# Mutating a minibinder against a Microcystis glycosyltransferase

The starting design is a 69-residue minibinder that lays a helix and a strand against a glycosyltransferase family A protein from Microcystis aeruginosa. All structures here are computed, so every effect on binding is a prediction rather than a measurement.

Target sequence: MLASFNQPILSIVSPTIGNFSGYWLQQLLSVQGNVEFILVYPPGTTAAFIADPRVKILYSLYKGETPQRAFGLMNATGQYILALDDDDFVHPDVVSHIPHPQLSHKLSPSRDLSKNT

Starting design: MKFIVLPREPPDKPGVVRGFIMRVSLEVSKKEADELLEAIREVAKGMGLSMKVYKLSERTYELKFFPIQ

Binder helix 1 presents L36, A39, I40, V43 and M47 to a largely nonpolar helical face formed by target T66, R69, A70, F71, L73 and M74. Binder F65, on strand 4, also meets target M74.

Nearby, binder F3 and V5 make backbone hydrogen bonds with target strand residues A83 and I81, respectively, and binder P7 rests on target Y80. Binder M1 and K2 add contacts at the tip of the chain.

Each mutant alters the template, meaning the best binder so far.

## 1. L36P/L56Q

If L36P/L56Q is tested, it should come out far behind the template. Binder L36 lies against target T66, R69, A70 and L73, whereas L56, on binder strand 3, only grazes the target. The mutant cannot be placed reliably. Proline probably disrupts helix 1, though the mutations are not separated.

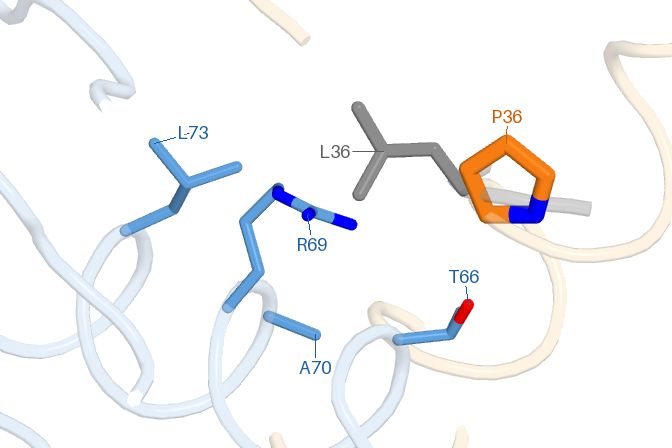
L36P beside target T66, R69, A70 and L73, with the old side chain gray, the new one orange and target residues blue. Each close-up shows one of several predicted models, with close polar atoms joined by dashes; some don't hold up in repeat predictions, and the text doesn't count them.

## 2. F3N/I40Y

Relative to the template, F3N/I40Y is predicted to strongly disfavor complex formation. Binder F3 normally touches target R69, L73 and A83, and binder I40 meets target A70 and M74. No dependable pose emerges. Asparagine may supply too little nonpolar surface, tyrosine may crowd the helices, or both.

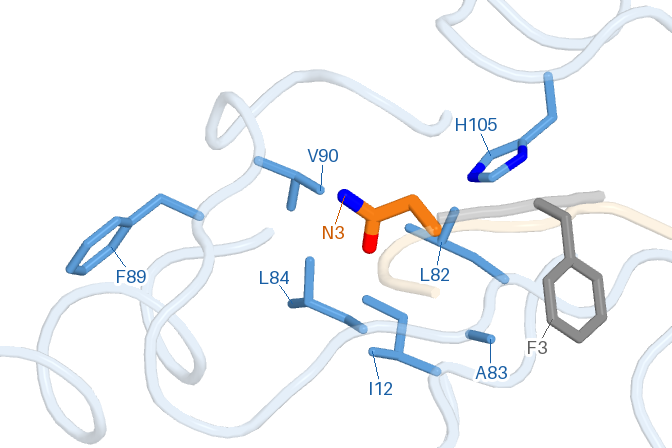
F3N laid onto the template's pose, near target L82, A83, L84 and F89.

## 3. S25W/V43Y

Binding-wise, S25W/V43Y is expected to be severely impaired. Binder S25 is a loop residue without a lasting contact, while binder V43 nestles against target A70, F71 and M74. Crowding by tyrosine is a plausible cause, but the mutant's placement is too uncertain to tell.

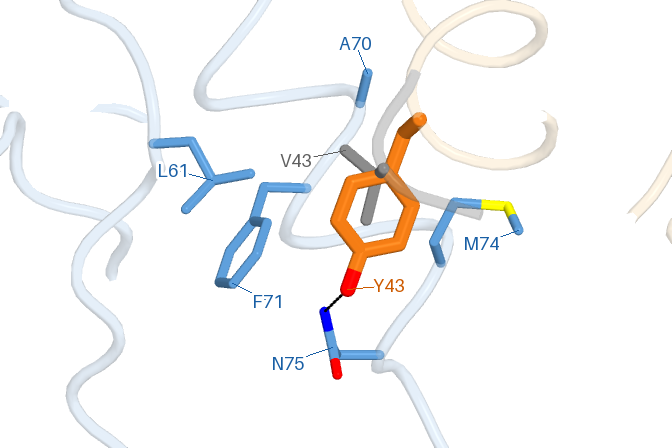
V43Y with target A70, F71, M74 and N75.

## 4. L36W

If tested, L36W should fall far behind the template. Tryptophan keeps leucine's contacts with target T66 and L73 but loses R69 and A70. The binder shifts, bringing its M22 and I40 onto target L73. This single mutation suggests that the large ring fits poorly between the helices.

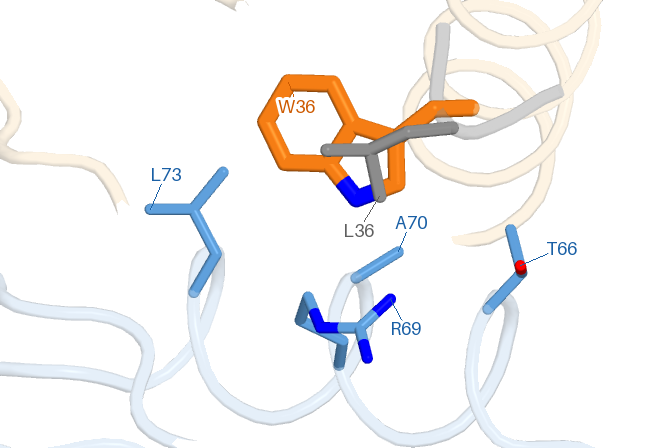
L36W among target T66, R69, A70 and L73.

## 5. L6K/L56E

Relative to the template, L6K/L56E seems to leave modeled complex formation about the same. Binder position 6, on strand 1, goes from brushing target Q79 and Y80 to brushing Q79 and S104. Binder position 56 loses its faint contact with target S110 and R111. Although the pose moves, these peripheral sites apparently tolerate charge.

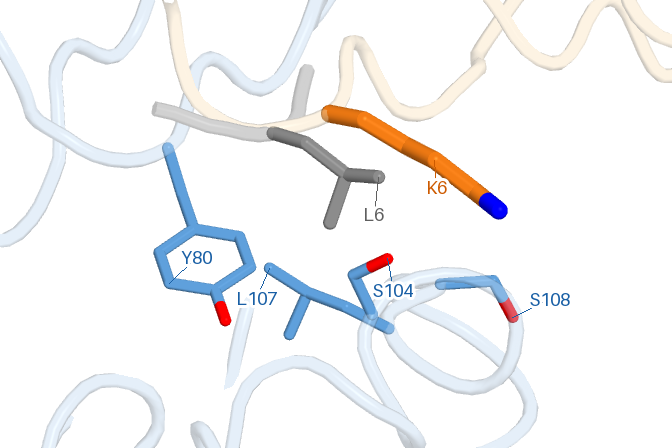
L6K near target Y80, S104, L107 and S108.

## 6. F3L/L6F

Predicted binding is essentially unchanged for F3L/L6F. In a shifted pose, binder L3 gives up target R69 and L73 but keeps both the packing and the backbone hydrogen bond with A83. Binder F6, like the leucine before it, only skims target Q79 and Y80.

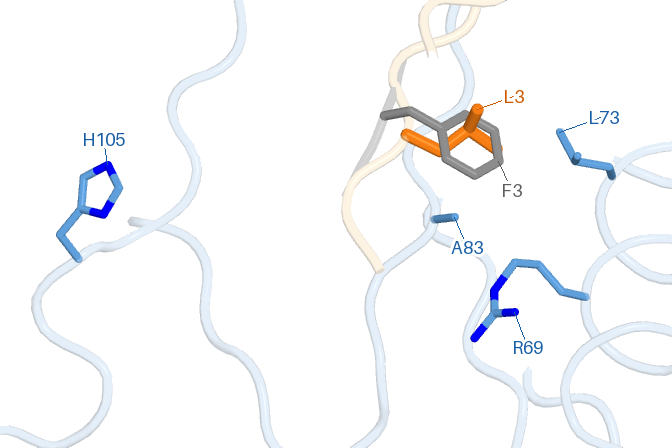
F3L with target R69, L73, A83 and H105.

## 7. S57G/F65R

If S57G/F65R is tested, it should trail the template by a wide margin. Binder R65 hardly reaches target M74, where phenylalanine sat, and binder M51 picks up contact there. Binder position 57 stays off the interface. Arginine may be a poor partner for methionine, though glycine could also loosen strand 3.

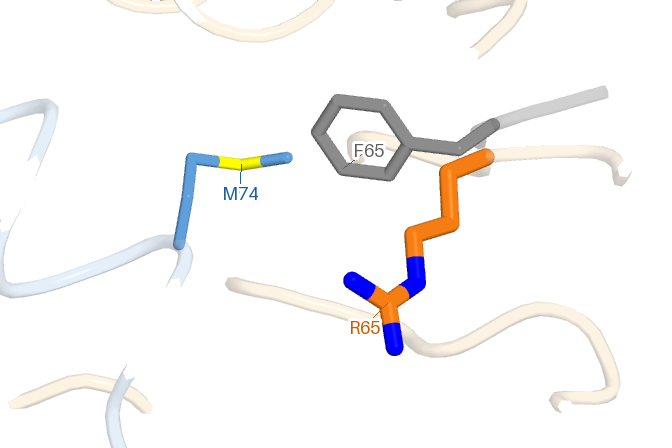
F65R beside target M74.

## 8. L6M/L36A

Compared with the template, L6M/L36A is predicted to disfavor complex formation. Binder position 6 remains marginal, while binder A36 retains only a trace of contact with target T66. The binder resettles with its M22 and I40 against target L73. Alanine is probably too short to replace leucine's broad packing.

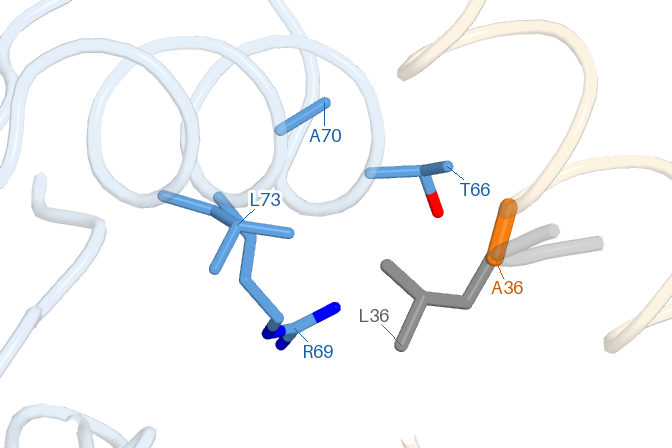
L36A facing target T66, R69, A70 and L73.

## 9. F3L

For F3L alone, computed binding is about unchanged. The pose again moves, and leucine holds target A83 through packing and a backbone hydrogen bond while releasing target R69 and L73. The aromatic ring therefore appears dispensable here.

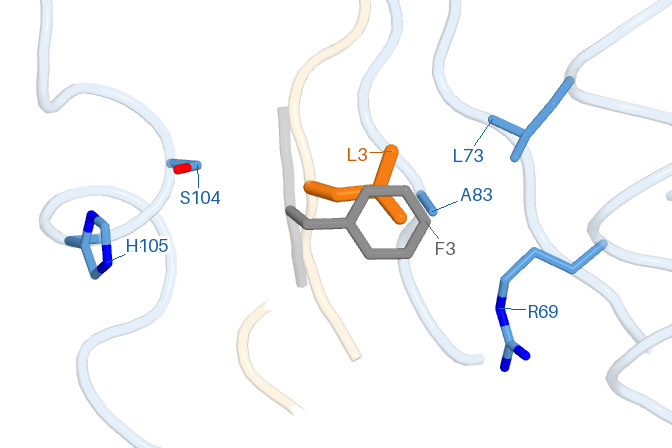
F3L near target R69, L73, A83 and S104.

## 10. F3Y/I40F

If tested, F3Y/I40F should come out behind the template. Binder Y3 preserves phenylalanine's contacts, and binder F40 adds target L73 to A70 and M74. As the pose shifts, binder V5, R8 and M22 gain contacts, but binder V43 leaves target A70. A ring at position 40 may disturb the fit of the helices despite these additions.

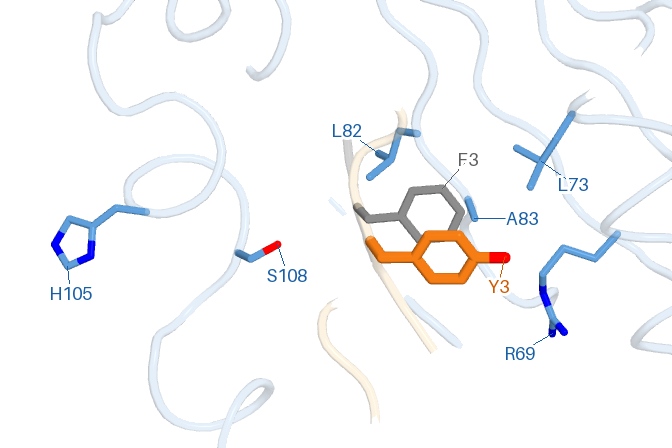
F3Y with target R69, L73, L82 and A83.

## 11. L6Y/L36M

Relative to the template, L6Y/L36M is expected to leave complex formation largely unaffected. Binder Y6 stays at the fringe. Binder M36 keeps target R69 and A70 but loses T66 and L73, and a shift lets binder M22 and I40 cover the latter. Methionine, flexible and close to leucine in size, seems an adequate substitute.

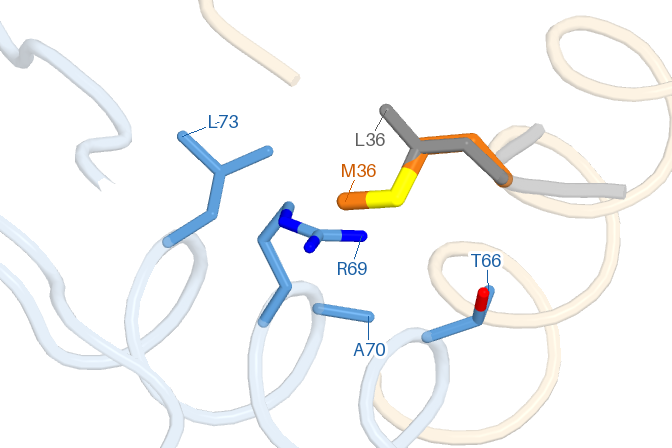
L36M alongside target T66, R69, A70 and L73.

## 12. F3L/L6W

Binding-wise, F3L/L6W is predicted to be roughly unchanged. In the altered pose, binder W6 turns a glancing contact with target Y80 into real packing. Binder L3 retains only packing against target A83, without the hydrogen bond. Gain and loss may offset each other.

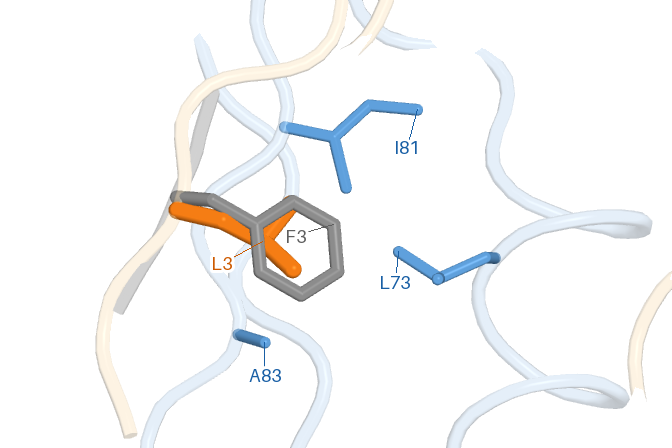
F3L near target L73, I81 and A83, with the old binder laid onto the new pose.

## 13. S25Y

If S25Y is tested, it should finish about level with the template. Unlike serine, tyrosine reaches from its loop to graze target P109 and R111. The pose shifts, and binder K2 and I4 meet target S114 and L113, respectively, without evident benefit. The starting design is still the template.

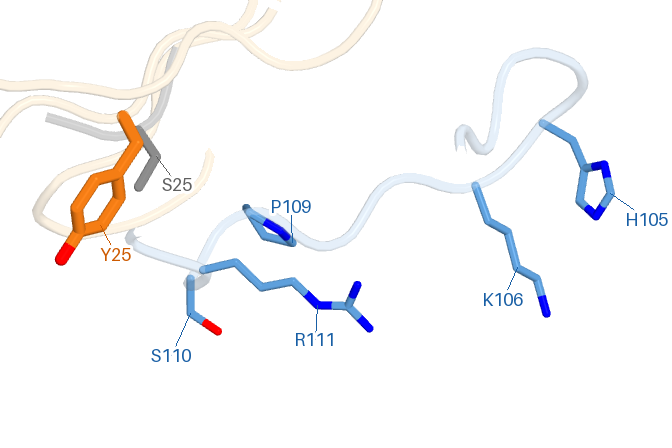
S25Y beside target P109, S110 and R111.

## 14. M1P/F65Y

Relative to the template, M1P/F65Y is predicted to favor complex formation, and both mutations carry forward. Binder P1 trades methionine's contact with target R69 and hydrogen bond to D85 for packing against target L82, L84 and V90. Binder Y65 stays on target M74, and the shifted pose seats binder L6 on target Y80. Proline's nonpolar ring may suit its new neighbors, but neither mutation can be credited alone.

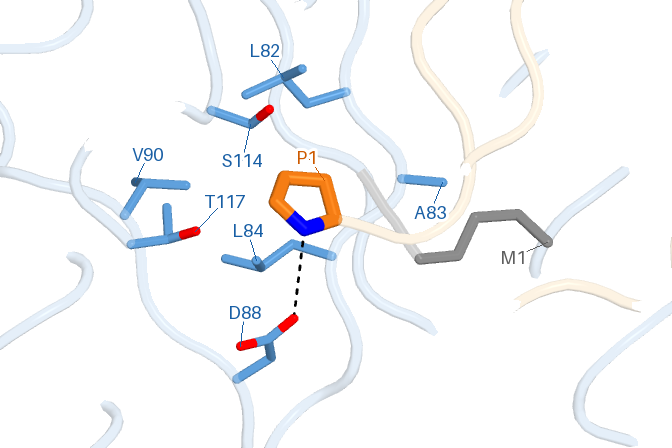
M1P with target L82, A83, L84 and V90.

## 15. I4D/L6I

Predicted binding is greatly impaired for I4D/L6I. In the template, binder I4 rests on target L82 and binder L6 on target Y80, but the mutant finds no convincing pose. Placing aspartate's charge against leucine is a likely penalty, although isoleucine at position 6 could contribute.

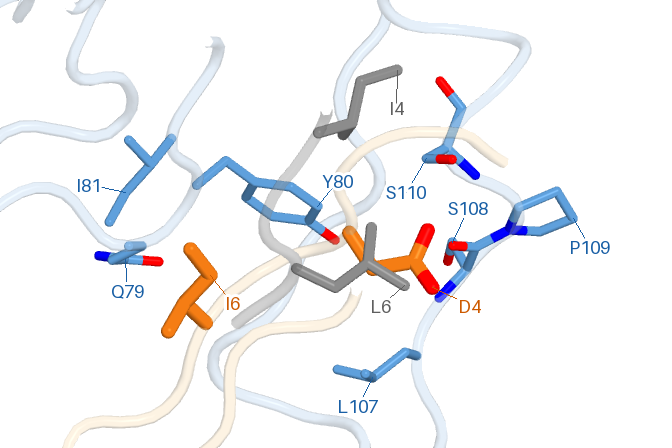
I4D/L6I laid onto the template's pose, near target Q79, Y80, I81 and L107.

## 16. V5I/Y65L

If tested, V5I/Y65L should land far behind the template. Binder I5 moves to target L82 and L103, losing valine's packing and backbone bond with target I81. The backbone bond from binder F3 to target A83 also goes, while one forms between binder R8 and target Q79. Binder L65 still touches target M74. Disturbed strand pairing, the missing aromatic ring or both may be responsible.

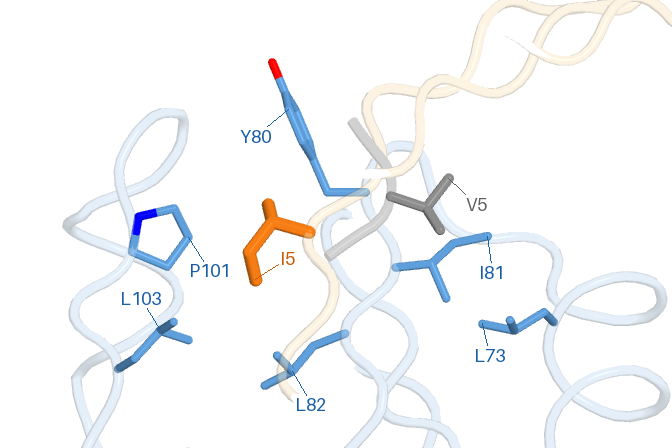
V5I among target Y80, I81, L82 and L103.

## 17. G19R/I40L

Against the template, G19R/I40L seems to favor modeled complex formation, so this mutant becomes the template. Binder position 19, on strand 2, has no stable target contact before or after. Binder L40 keeps target A70 and M74 and adds L73, as phenylalanine did, but with less bulk.

The strand pairing also slides: binder I4 replaces F3 in the backbone bond to target A83, and F3 no longer packs against target R69 or A83. Binder L6 now bonds to the backbone of target I81 and touches target L73. Leucine may let helix and strand fit together better, but its effect is not isolated from G19R.

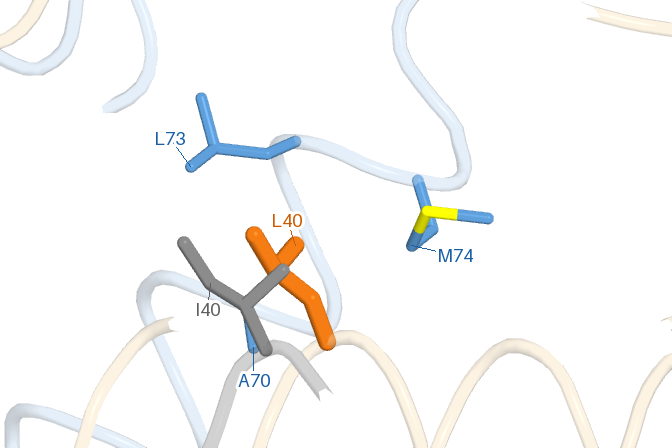
I40L against target A70, L73 and M74.

## 18. P7E

Binding-wise, P7E is predicted to be improved, and it is kept. Glutamate lies against target Y80, as proline did. Binder L6 gains packing with target I81 and binder R8 with target T77, while binder L36 loses target T66. No new charge pairing explains the result; removing proline's backbone constraint may help strand 1 settle.

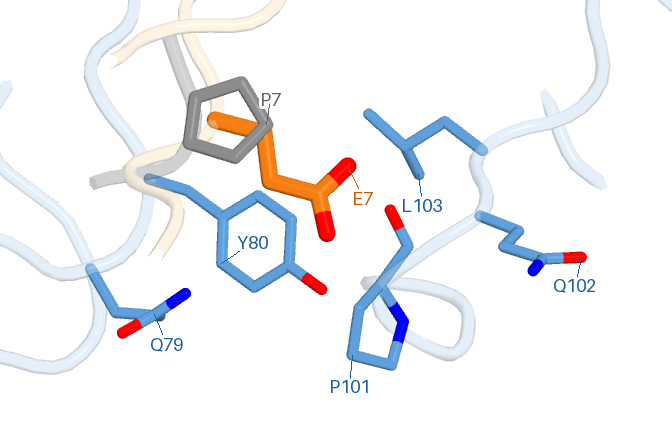
P7E near target Q79, Y80, P101 and L103.

## What this target wants

The best design carries M1P/P7E/G19R/I40L/F65Y and is predicted to bind far better than the start.

Final design: PKFIVLEREPPDKPGVVRRFIMRVSLEVSKKEADELLEALREVAKGMGLSMKVYKLSERTYELKYFPIQ

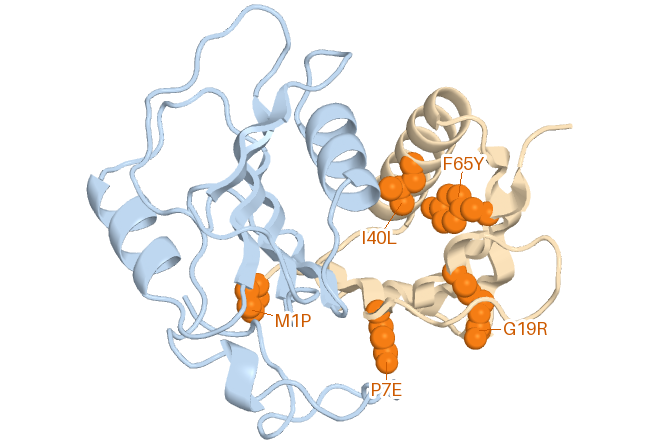
The final complex, with the target pale blue, the binder pale orange and side chains changed from the start as orange spheres.

The predictions favor a nonpolar binder helix covering target A70, F71, L73 and M74. On the binder, that means leucine or methionine at 36, leucine at 40 and valine at 43, flanked by A39 and M47. An aromatic residue at binder position 65 appears to suit target M74, although it is never varied alone.

They also favor a binder strand paired backbone to backbone with the target: binder I4, L6 and R8 with target A83, I81 and Q79. Binder positions 4 and 6 stay nonpolar, and glutamate is preferred to proline at 7. Binder R8 and R18 add hydrogen bonds to the target backbone, while binder F20 covers target I81.

The predictions argue most directly against tryptophan at binder position 36. Paired mutations also caution against proline or alanine at 36, aromatic rings at 40 or 43, aspartate at 4, isoleucine at 5, and arginine or leucine at 65. Overall, they favor side chains sized to let helix and strand sit well together over those that simply add contacts.